Interviewer: How does a small helical binder cover a patch of leucines, methionines and alanines while accommodating the charged groups beside it? That is the problem at this site on MraZ, a transcriptional regulator from an Alphaproteobacteria bacterium.

The target sequence is: MALFTSTHLNRLDKKGRVSVPALWRLGLAKNSFNGIVVLPSYRARAIEGCGYDRLERLNELLQTPGAMSDTARGHAEAMMAKVETLQFDTEGRVVLPRSLSEYAGIAGEALFVGLGPIFEIWEPGGHGRHYSSAEERARTDQPSLRDIGLMGPKT

The starting binder is: PSPEEKAEAQARLAEEMRLAREDFRRLYLEESGESPDDEPTDDQAIAMFFVRNGFLAALERMLAASQ

Computed backbone of the complex, before any changes:
């Protein structure tokens, strides 16, 4: 299955087309569908995505009797209904649906963030705020080497 | 998957459900100004689990634990 790594910044054209990273497209080459699947993220104002064959595998869980409660299945079915299947054009671009780009606040640039088996697509400023969450680092309150006296002041 | 891999996936799912319950209680307090009277139901925890992890990651973890 495809592995999505690294972070890639790509521009949208005026038709909402955006290039998917070339190495990601290589990893997707054996999938039964030439494209990606995407949906709105509930973690943040961003888009989640993966390859088509991974979504098919995950859907097998949804269809397996006893794999999840009726309520969990209902949530999963509602989310599955929001999935968009985006085909690559000959240049490896997809058309980002306006509903998804508006949800994520994506206008001119899209940041593709690989997370291993899945990826995310962000407005770059929103990703910067999310991943540089100082409150999460402050809550953990982990001392730096400087704080415990093993390093001098940074230059 | 090996029995060890399934046990690890089940433990991970259980921890994620525990964290989902904690987040539900926190958000409930933030939105209503009150702590909930009862523990979150399984349904509330599952909904919060999807919100916390995102759809694809949440399904992946449920699949791993159910094998």
């Amino acid at each position: 299955m495809a592995l999505f790594t690294s972070t890639h910044l790509n521009r949208l054209d005026k038709k909402g087309r955006v290039s998917v990273p070339a190495l990601w497209r290589l990893g997707l080459a054996k999938n039964s569908f030439n494209g990606i699947v995407v949906l709105p993220s509930y973690r943040a104002r961003a888009i989640e995505g993966c390859g088509y064959d991974r979504l098919e595998r995950l859907n097998e869980l949804l269809q397996t009797p006893g794999a999840m409660s009726d309520t969990a299945r209902g949530h999963a079915e509602a989310m599955m209904a929001k999935v968009e299947t985006l085909q690559f054009d000959t240049e490896g671009r997809v058309v980002l649906p306006r509903s998804l780009s508006e949800y994520a606040g994506i206008a001119g640039e899209a940041l593709f963030v690989g997370l291993g088996p899945i990826f995310e697509i962000w407005e770059p400023g929103g990703h910067g705020r999310h991943y540089s969450s100082a409150e999460e680092r402050a809550r953990t309150d982990q001392p730096s080497l400087r704080d415990i006296g093993l390093m001098g002041p940074k230059t | 998957p090996s029995p060890e891999e399934k046990a690890e996936a089940q433990a991970r799912l259980a921890e994620e459900m525990r964290l989902a319950r904690e987040d539900f209680r926190r958000l409930y307090l933030e939105e209503s100004g009150e702590s909930p009277d009862d523990e979150p139901t399984d349904d509330q925890a599952i909904a919060m689990f999807f919100v916390r992890n995102g759809f694809l990651a949440a399904l992946e973890r449920m699949l791993a634990a159910s094998q």

Designer: Every structure and binding effect here is a computational prediction, with no laboratory measurement behind it. The binder starts with its second helix against target Thr71, Ala72 and His75, and its third across the hydrophobic patch.

Interviewer: Compare p.Arg52Phe, p.Ala57Val and p.Glu60Asp together with the start. Which is predicted to bind more tightly?

Designer: The start. The mutant has no reliable placement. Binder Glu60 forms a salt bridge with target Arg54, and the shorter aspartate may not reach, though any of these swaps could be responsible.

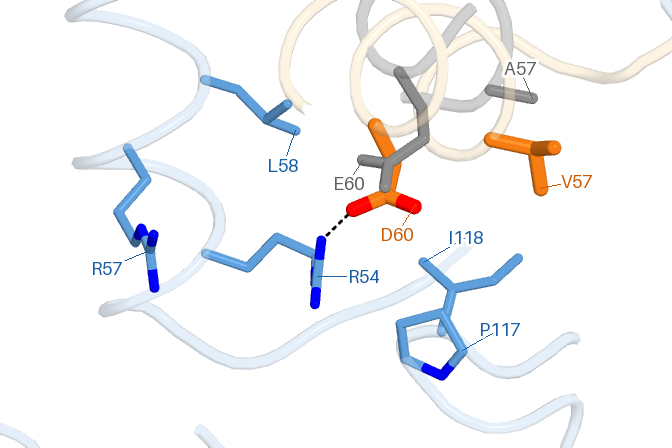
Swaps p.Glu60Asp and p.Ala57Val near target Arg54 and Ile118, with old side chains gray, new ones orange and target residues blue. Here and below, any dashes link polar atoms that lie close in one sampled model; the discussion ignores those that don't recur across predictions.

Interviewer: Tag p.Asp43Asn, p.Arg52Ala and p.Leu56Phe: better, worse or tie?

Designer: A predicted tie, so the start stays the working design. Binder Phe56 keeps leucine's pocket, formed by target Leu39, Glu48, Gly49, Cys50 and Ile118, and adds target Leu58. Binder Asn43 gains hydrogen bonds to target His75, without net benefit.

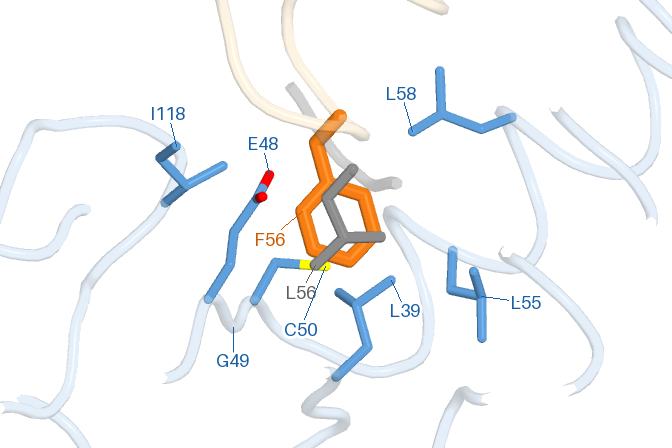
Swap p.Leu56Phe among target Leu39, Cys50, Leu58 and Ile118.

Interviewer: Can I order p.Val51Ile, p.Leu56Glu and p.Leu63Lys without expecting to lose binding?

Designer: No, predicted binding drops sharply, and the pose is uncertain. Charges replace the binder leucines that meet the pocket and target Leu61. Burying a charge costs hydration, which probably matters here.

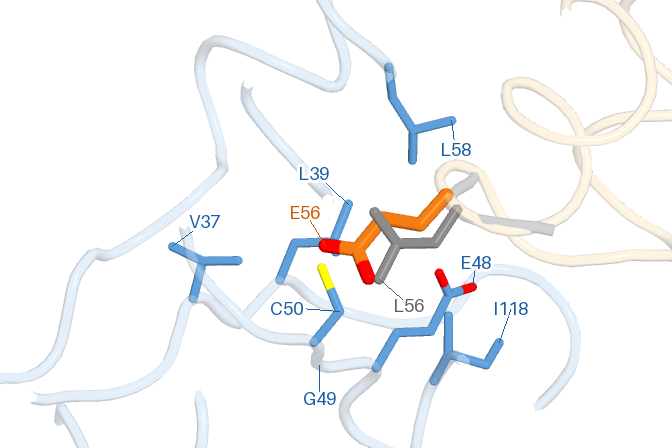
Swap p.Leu56Glu, laid onto the earlier pose, near target Leu39, Glu48 and Ile118.

Interviewer: Which does the prediction favor, the working design or p.Phe50Leu, p.Phe55Leu and p.Leu56Ala?

Designer: The working design; the mutant lacks a dependable pose. Binder Phe50 rests on target His75, and binder Phe55 on target Leu39, Ala76, Met79 and Met80. Shrinking both, along with the pocket leucine, plausibly leaves gaps.

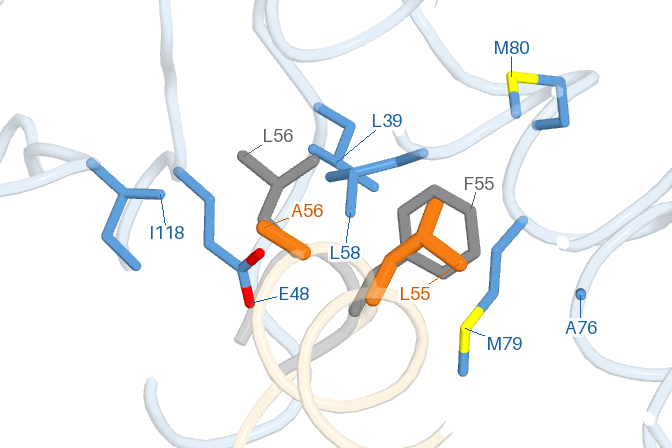
Swaps p.Phe55Leu and p.Leu56Ala, laid onto the earlier pose, near target Leu39, Met79 and Ile118.

Interviewer: Better, worse or tie for p.Asp23Glu, p.Asp42Glu and p.Ile46Val?

Designer: Predicted better, and all three enter the working design. The longer binder Glu42 reaches target Thr71 and hydrogen-bonds to target Ser69. Binder Val46 meets target Thr71, Ala72 and His75, where isoleucine met only Ala72, suggesting a closer fit. Binder Glu23 makes no lasting contact.

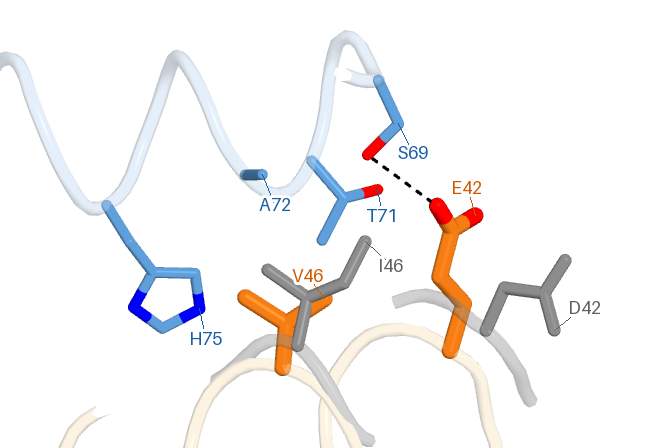
Swaps p.Ile46Val and p.Asp42Glu beside target Ser69, Thr71, Ala72 and His75.

Interviewer: Should binding survive p.Ala47Val, p.Phe50Met and p.Phe55Val?

Designer: It is predicted to drop. Binder Val47 gains contacts, but binder Met50 leaves target His75, and binder Val55 loses target Leu39, Ala76 and Met80. The lost aromatic surface may outweigh the gain.

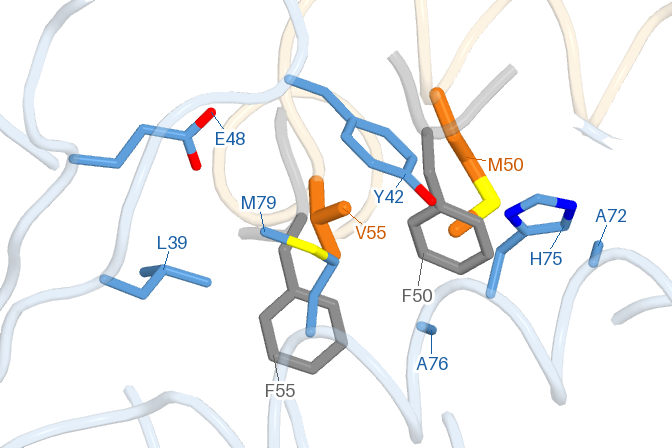
Swaps p.Phe55Val and p.Phe50Met near target Tyr42, His75 and Met79.

Interviewer: Compare p.Glu42Tyr, p.Val51Leu and p.Leu56Ile with the working design. Which should bind more tightly?

Designer: The working design, by prediction. Binder Tyr42 keeps glutamate's contacts and binder Leu51 adds target Ile148, but binder Ile56 loses target Leu39. Branching nearer the backbone may suit that pocket less well.

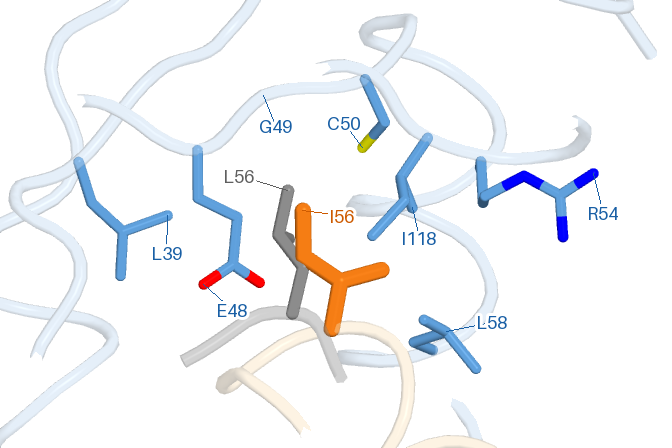
Swap p.Leu56Ile near target Leu39, Cys50 and Ile118.

Interviewer: How would you tag p.Leu27Arg, p.Ala47His and p.Val51Glu?

Designer: Better in the prediction, so these carry forward. Where alanine only grazed target His75, binder His47 lies against it and target Tyr42, Ile148 and Leu150. Binder Arg27 newly hydrogen-bonds to target Gln142 and the Pro143 backbone, while binder Glu51 trades target Tyr42 for Gln142. The wider footprint may explain the gain.

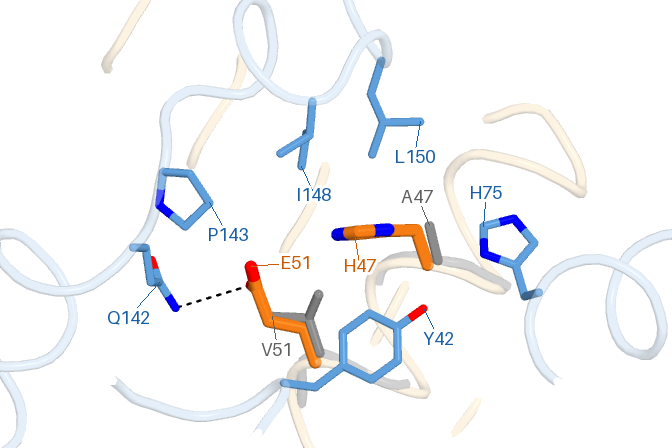
Swaps p.Ala47His and p.Val51Glu near target Tyr42, His75 and Gln142, with the old binder laid onto the new pose.

Interviewer: Can I order p.His47Phe, p.Leu56Tyr and p.Leu59Phe and expect binding to hold?

Designer: No, a large drop is predicted. Binder Phe47 keeps histidine's partners, and binder Phe59 adds target Arg57 and Leu61. But binder Tyr56 abandons target Leu39, Gly49 and Cys50 and hydrogen-bonds to target Arg54. Since phenylalanine stayed in the pocket, the hydroxyl is a suspect.

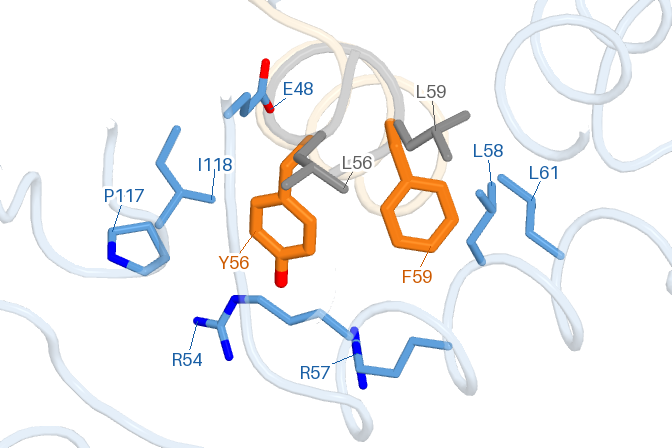
Swaps p.Leu56Tyr and p.Leu59Phe near target Arg54, Leu58 and Leu61.

Interviewer: Which is predicted to bind more tightly, the working design or p.Phe55Ile alone?

Designer: The working design, by far. Binder Ile55 keeps the backbone hydrogen bond to target Glu48 but loses target Ala76 and Met80. This isolated swap suggests that hydrophobicity is not enough and the ring's shape matters.

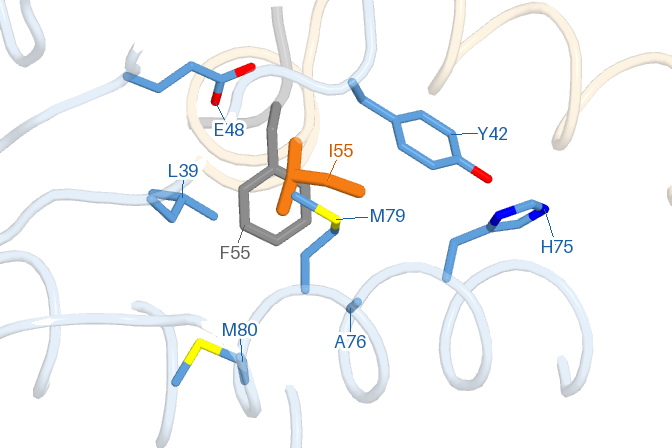
Swap p.Phe55Ile near target Leu39, Ala76, Met79 and Met80.

Interviewer: Better, worse or tie for p.Glu31Ser, p.Gly54Glu and p.Leu59Met?

Designer: Predicted far worse, with no trustworthy pose. Binder Glu31 touched target Ser144, Leu145 and Met151, and binder Leu59 touched target Leu58. Binder Gly54 sits in a loop near target Glu48, where glutamate might strain the turn or repel its neighbor.

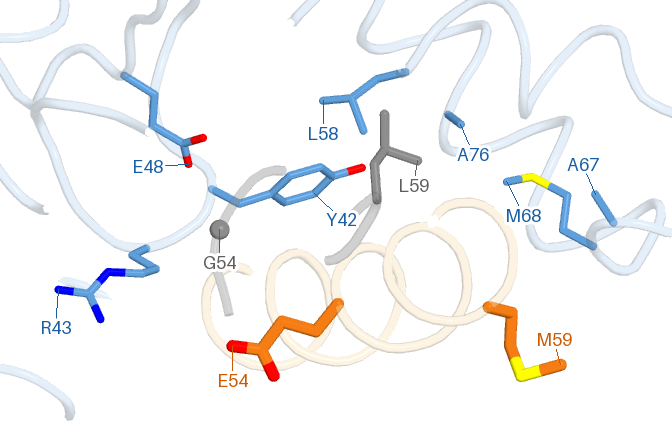
Swaps p.Leu59Met and p.Gly54Glu, laid onto the earlier pose, near target Arg43, Glu48 and Leu58.

Interviewer: Should binding survive p.Pro40Arg, p.Ala57Val and p.Ser66Gly?

Designer: Yes, it is predicted to improve, and these join the working design. Binder Arg40 makes no lasting contact, Val57 only brushes target Ile118, and Gly66 loosens contact with target Ala67. Binder Asp43 gains a backbone hydrogen bond to target His75, but other bonds disappear, so contacts don't explain the gain.

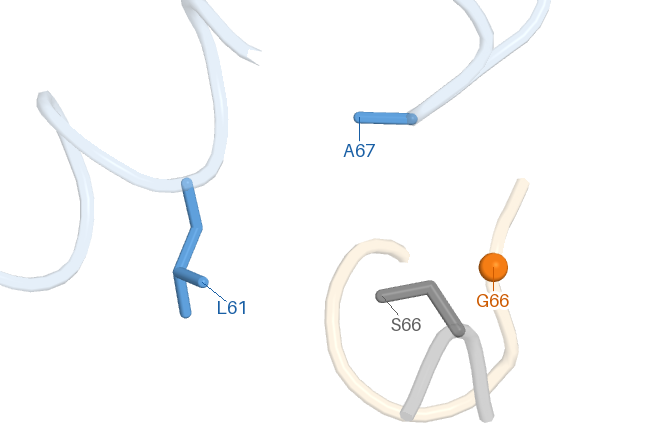
Swap p.Ser66Gly near target Leu61 and Ala67.

Interviewer: Compare p.Val46Asn, p.His47Phe and p.Gly54Arg with the working design. Which does the prediction favor?

Designer: The working design, by a wide margin; the mutant cannot be placed reliably. Asparagine puts a polar group where binder Val46 met target Ala72, and binder His47, which touched target His75, also changes. Losing the loop glycine may again hurt, even with the opposite charge.

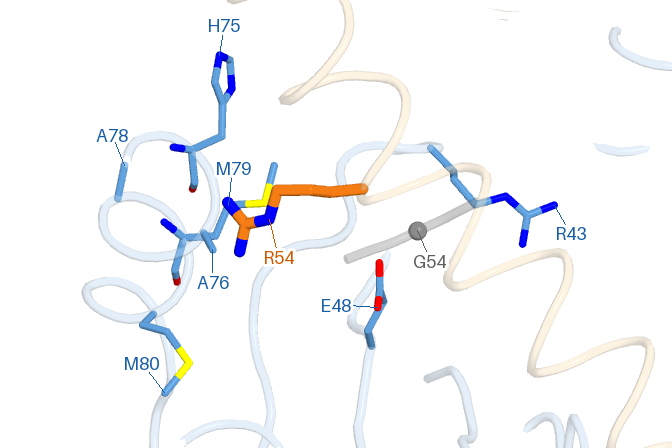
Swap p.Gly54Arg, laid onto the earlier pose, near target Arg43 and Glu48.

Interviewer: Your tag for p.Met48Phe, p.Arg52Lys and p.Leu56Asn?

Designer: Far worse in the prediction, with the pose unresolved. Binder Met48 and Arg52 made little contact, so suspicion falls on Asn56, roughly leucine's size but polar in a largely greasy pocket.

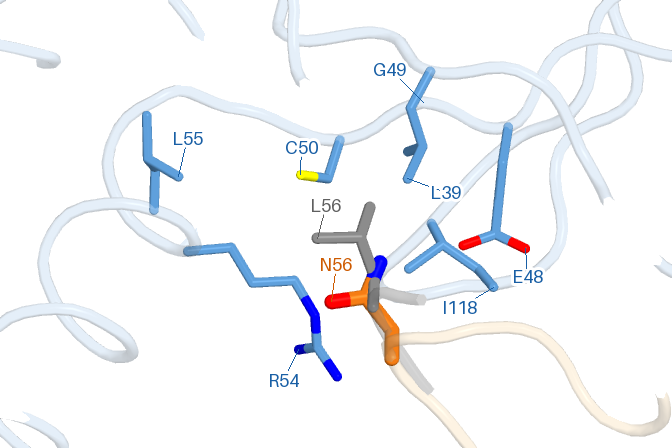
Swap p.Leu56Asn near target Leu39, Cys50 and Ile118.

Interviewer: Can I order p.Arg27His, p.Ser32Asp and p.Leu56Ala without expecting weaker binding?

Designer: No, predicted binding falls steeply, and no dependable pose emerges. In the current working design, neither Arg27 nor Ser32 holds the target steadily. Alanine probably leaves the pocket underfilled.

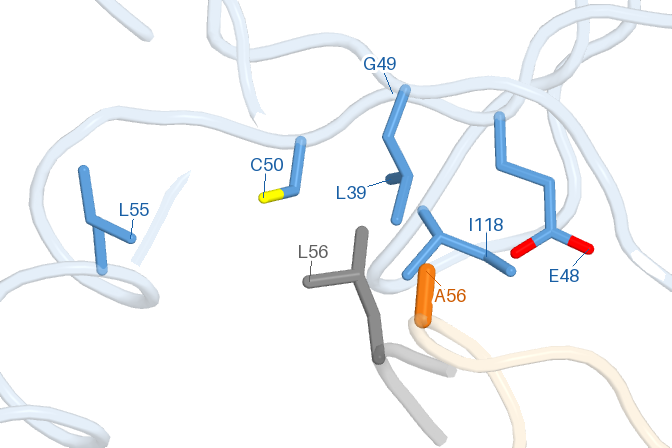
Swap p.Leu56Ala near target Leu39, Cys50 and Ile118.

Interviewer: Which should bind more tightly, p.Ala58Gly or the working design?

Designer: The mutant, by prediction, and it becomes the working design. Neither residue touches the target steadily, yet binder His47 and Phe55 gain target Tyr42, and binder Leu59 gains target Met68. Glycine usually destabilizes helices, but here it may let the third helix settle differently.

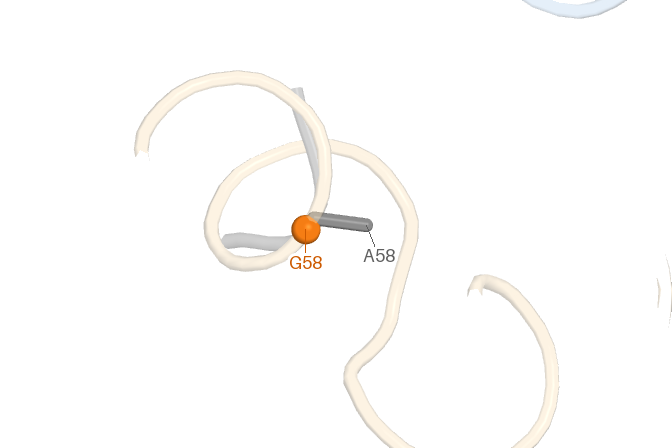
Swap p.Ala58Gly, with no target residue close enough to draw.

Interviewer: Better, worse or tie for p.Asp38Arg, p.Phe50Met and p.Leu63Phe?

Designer: Predicted far worse. Binder Arg38 makes no lasting contact, while Met50 again loses target His75. Binder Phe63 gives up target Leu58 for Leu62 and Ala67. Either shift could spoil the fit.

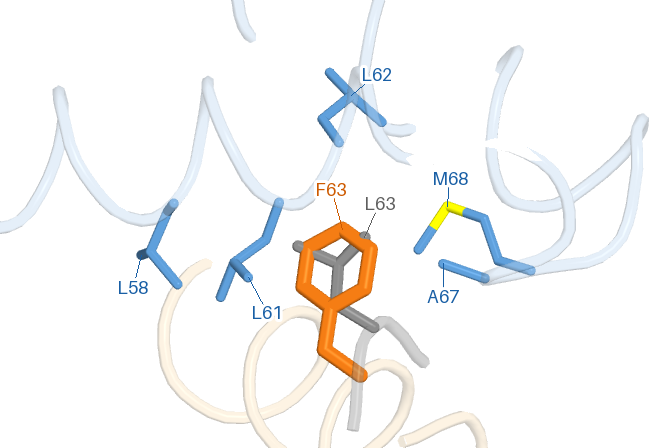
Swap p.Leu63Phe among target Leu58, Leu61, Leu62 and Met68.

Interviewer: Should binding survive p.Phe50Gln, p.Arg52Tyr and p.Phe55Trp?

Designer: No, a large loss is predicted, with no reliable placement. Glutamine removes the binder ring that met target Tyr42 and His75, and tryptophan may be too bulky between target Leu39 and Met79.

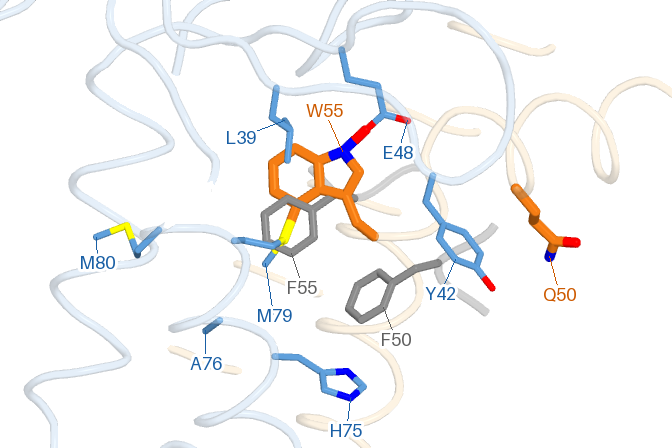
Swaps p.Phe55Trp and p.Phe50Gln near target Tyr42, His75 and Met79.

Interviewer: Compare p.Val46Leu with the working design. Which is predicted to bind more tightly?

Designer: The working design. Binder Leu46 keeps target Thr71, Ala72 and His75, but binder Leu59 loses target Met68, and binder Met62 loses target Ala72. The larger side chain may nudge the binder outward.

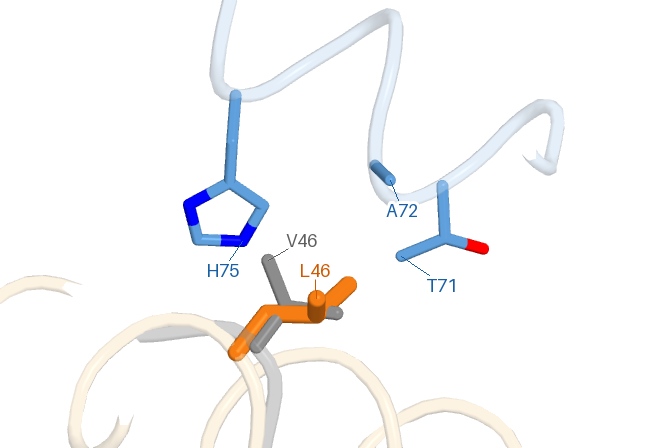
Swap p.Val46Leu against target Thr71, Ala72 and His75.

Interviewer: Which design is best overall?

Designer: The one completed by p.Ala58Gly, predicted to be far better than the start, with a confidently modelled interface.

Its sequence is: PSPEEKAEAQARLAEEMRLAREEFRRRYLEESGESPDDERTEDQAVHMFFERNGFLVGLERMLAAGQ

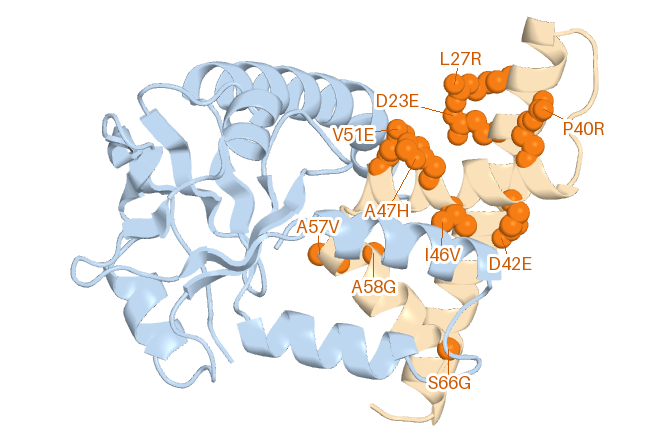
The final complex, target pale blue and binder pale orange, with side chains that differ from the start as orange spheres.

Interviewer: What does this target want from a binder?

Designer: The predictions favor a hydrophobic center: binder Phe55 against target Leu39, Tyr42, Ala76 and Met79, and binder Leu56, or possibly phenylalanine, in the adjoining pocket. Both hydrogen-bond through their backbones to target Glu48.

On the second helix, they favor compact Val46 and the rings of His47 and Phe50 around target His75, which binder Asp43 hydrogen-bonds. On the third, binder Leu59, Met62 and Leu63 cover target Met68 and its hydrophobic neighbors, with Gly58 nearby and Glu60 pairing with target Arg54.

In the binder, they argue against isoleucine at 55 and leucine at 46. Less certainly, since those swaps came in groups, avoid polar, tiny or beta-branched residues at 56, other replacements for Phe55, and losing Phe50 or the loop's Gly54.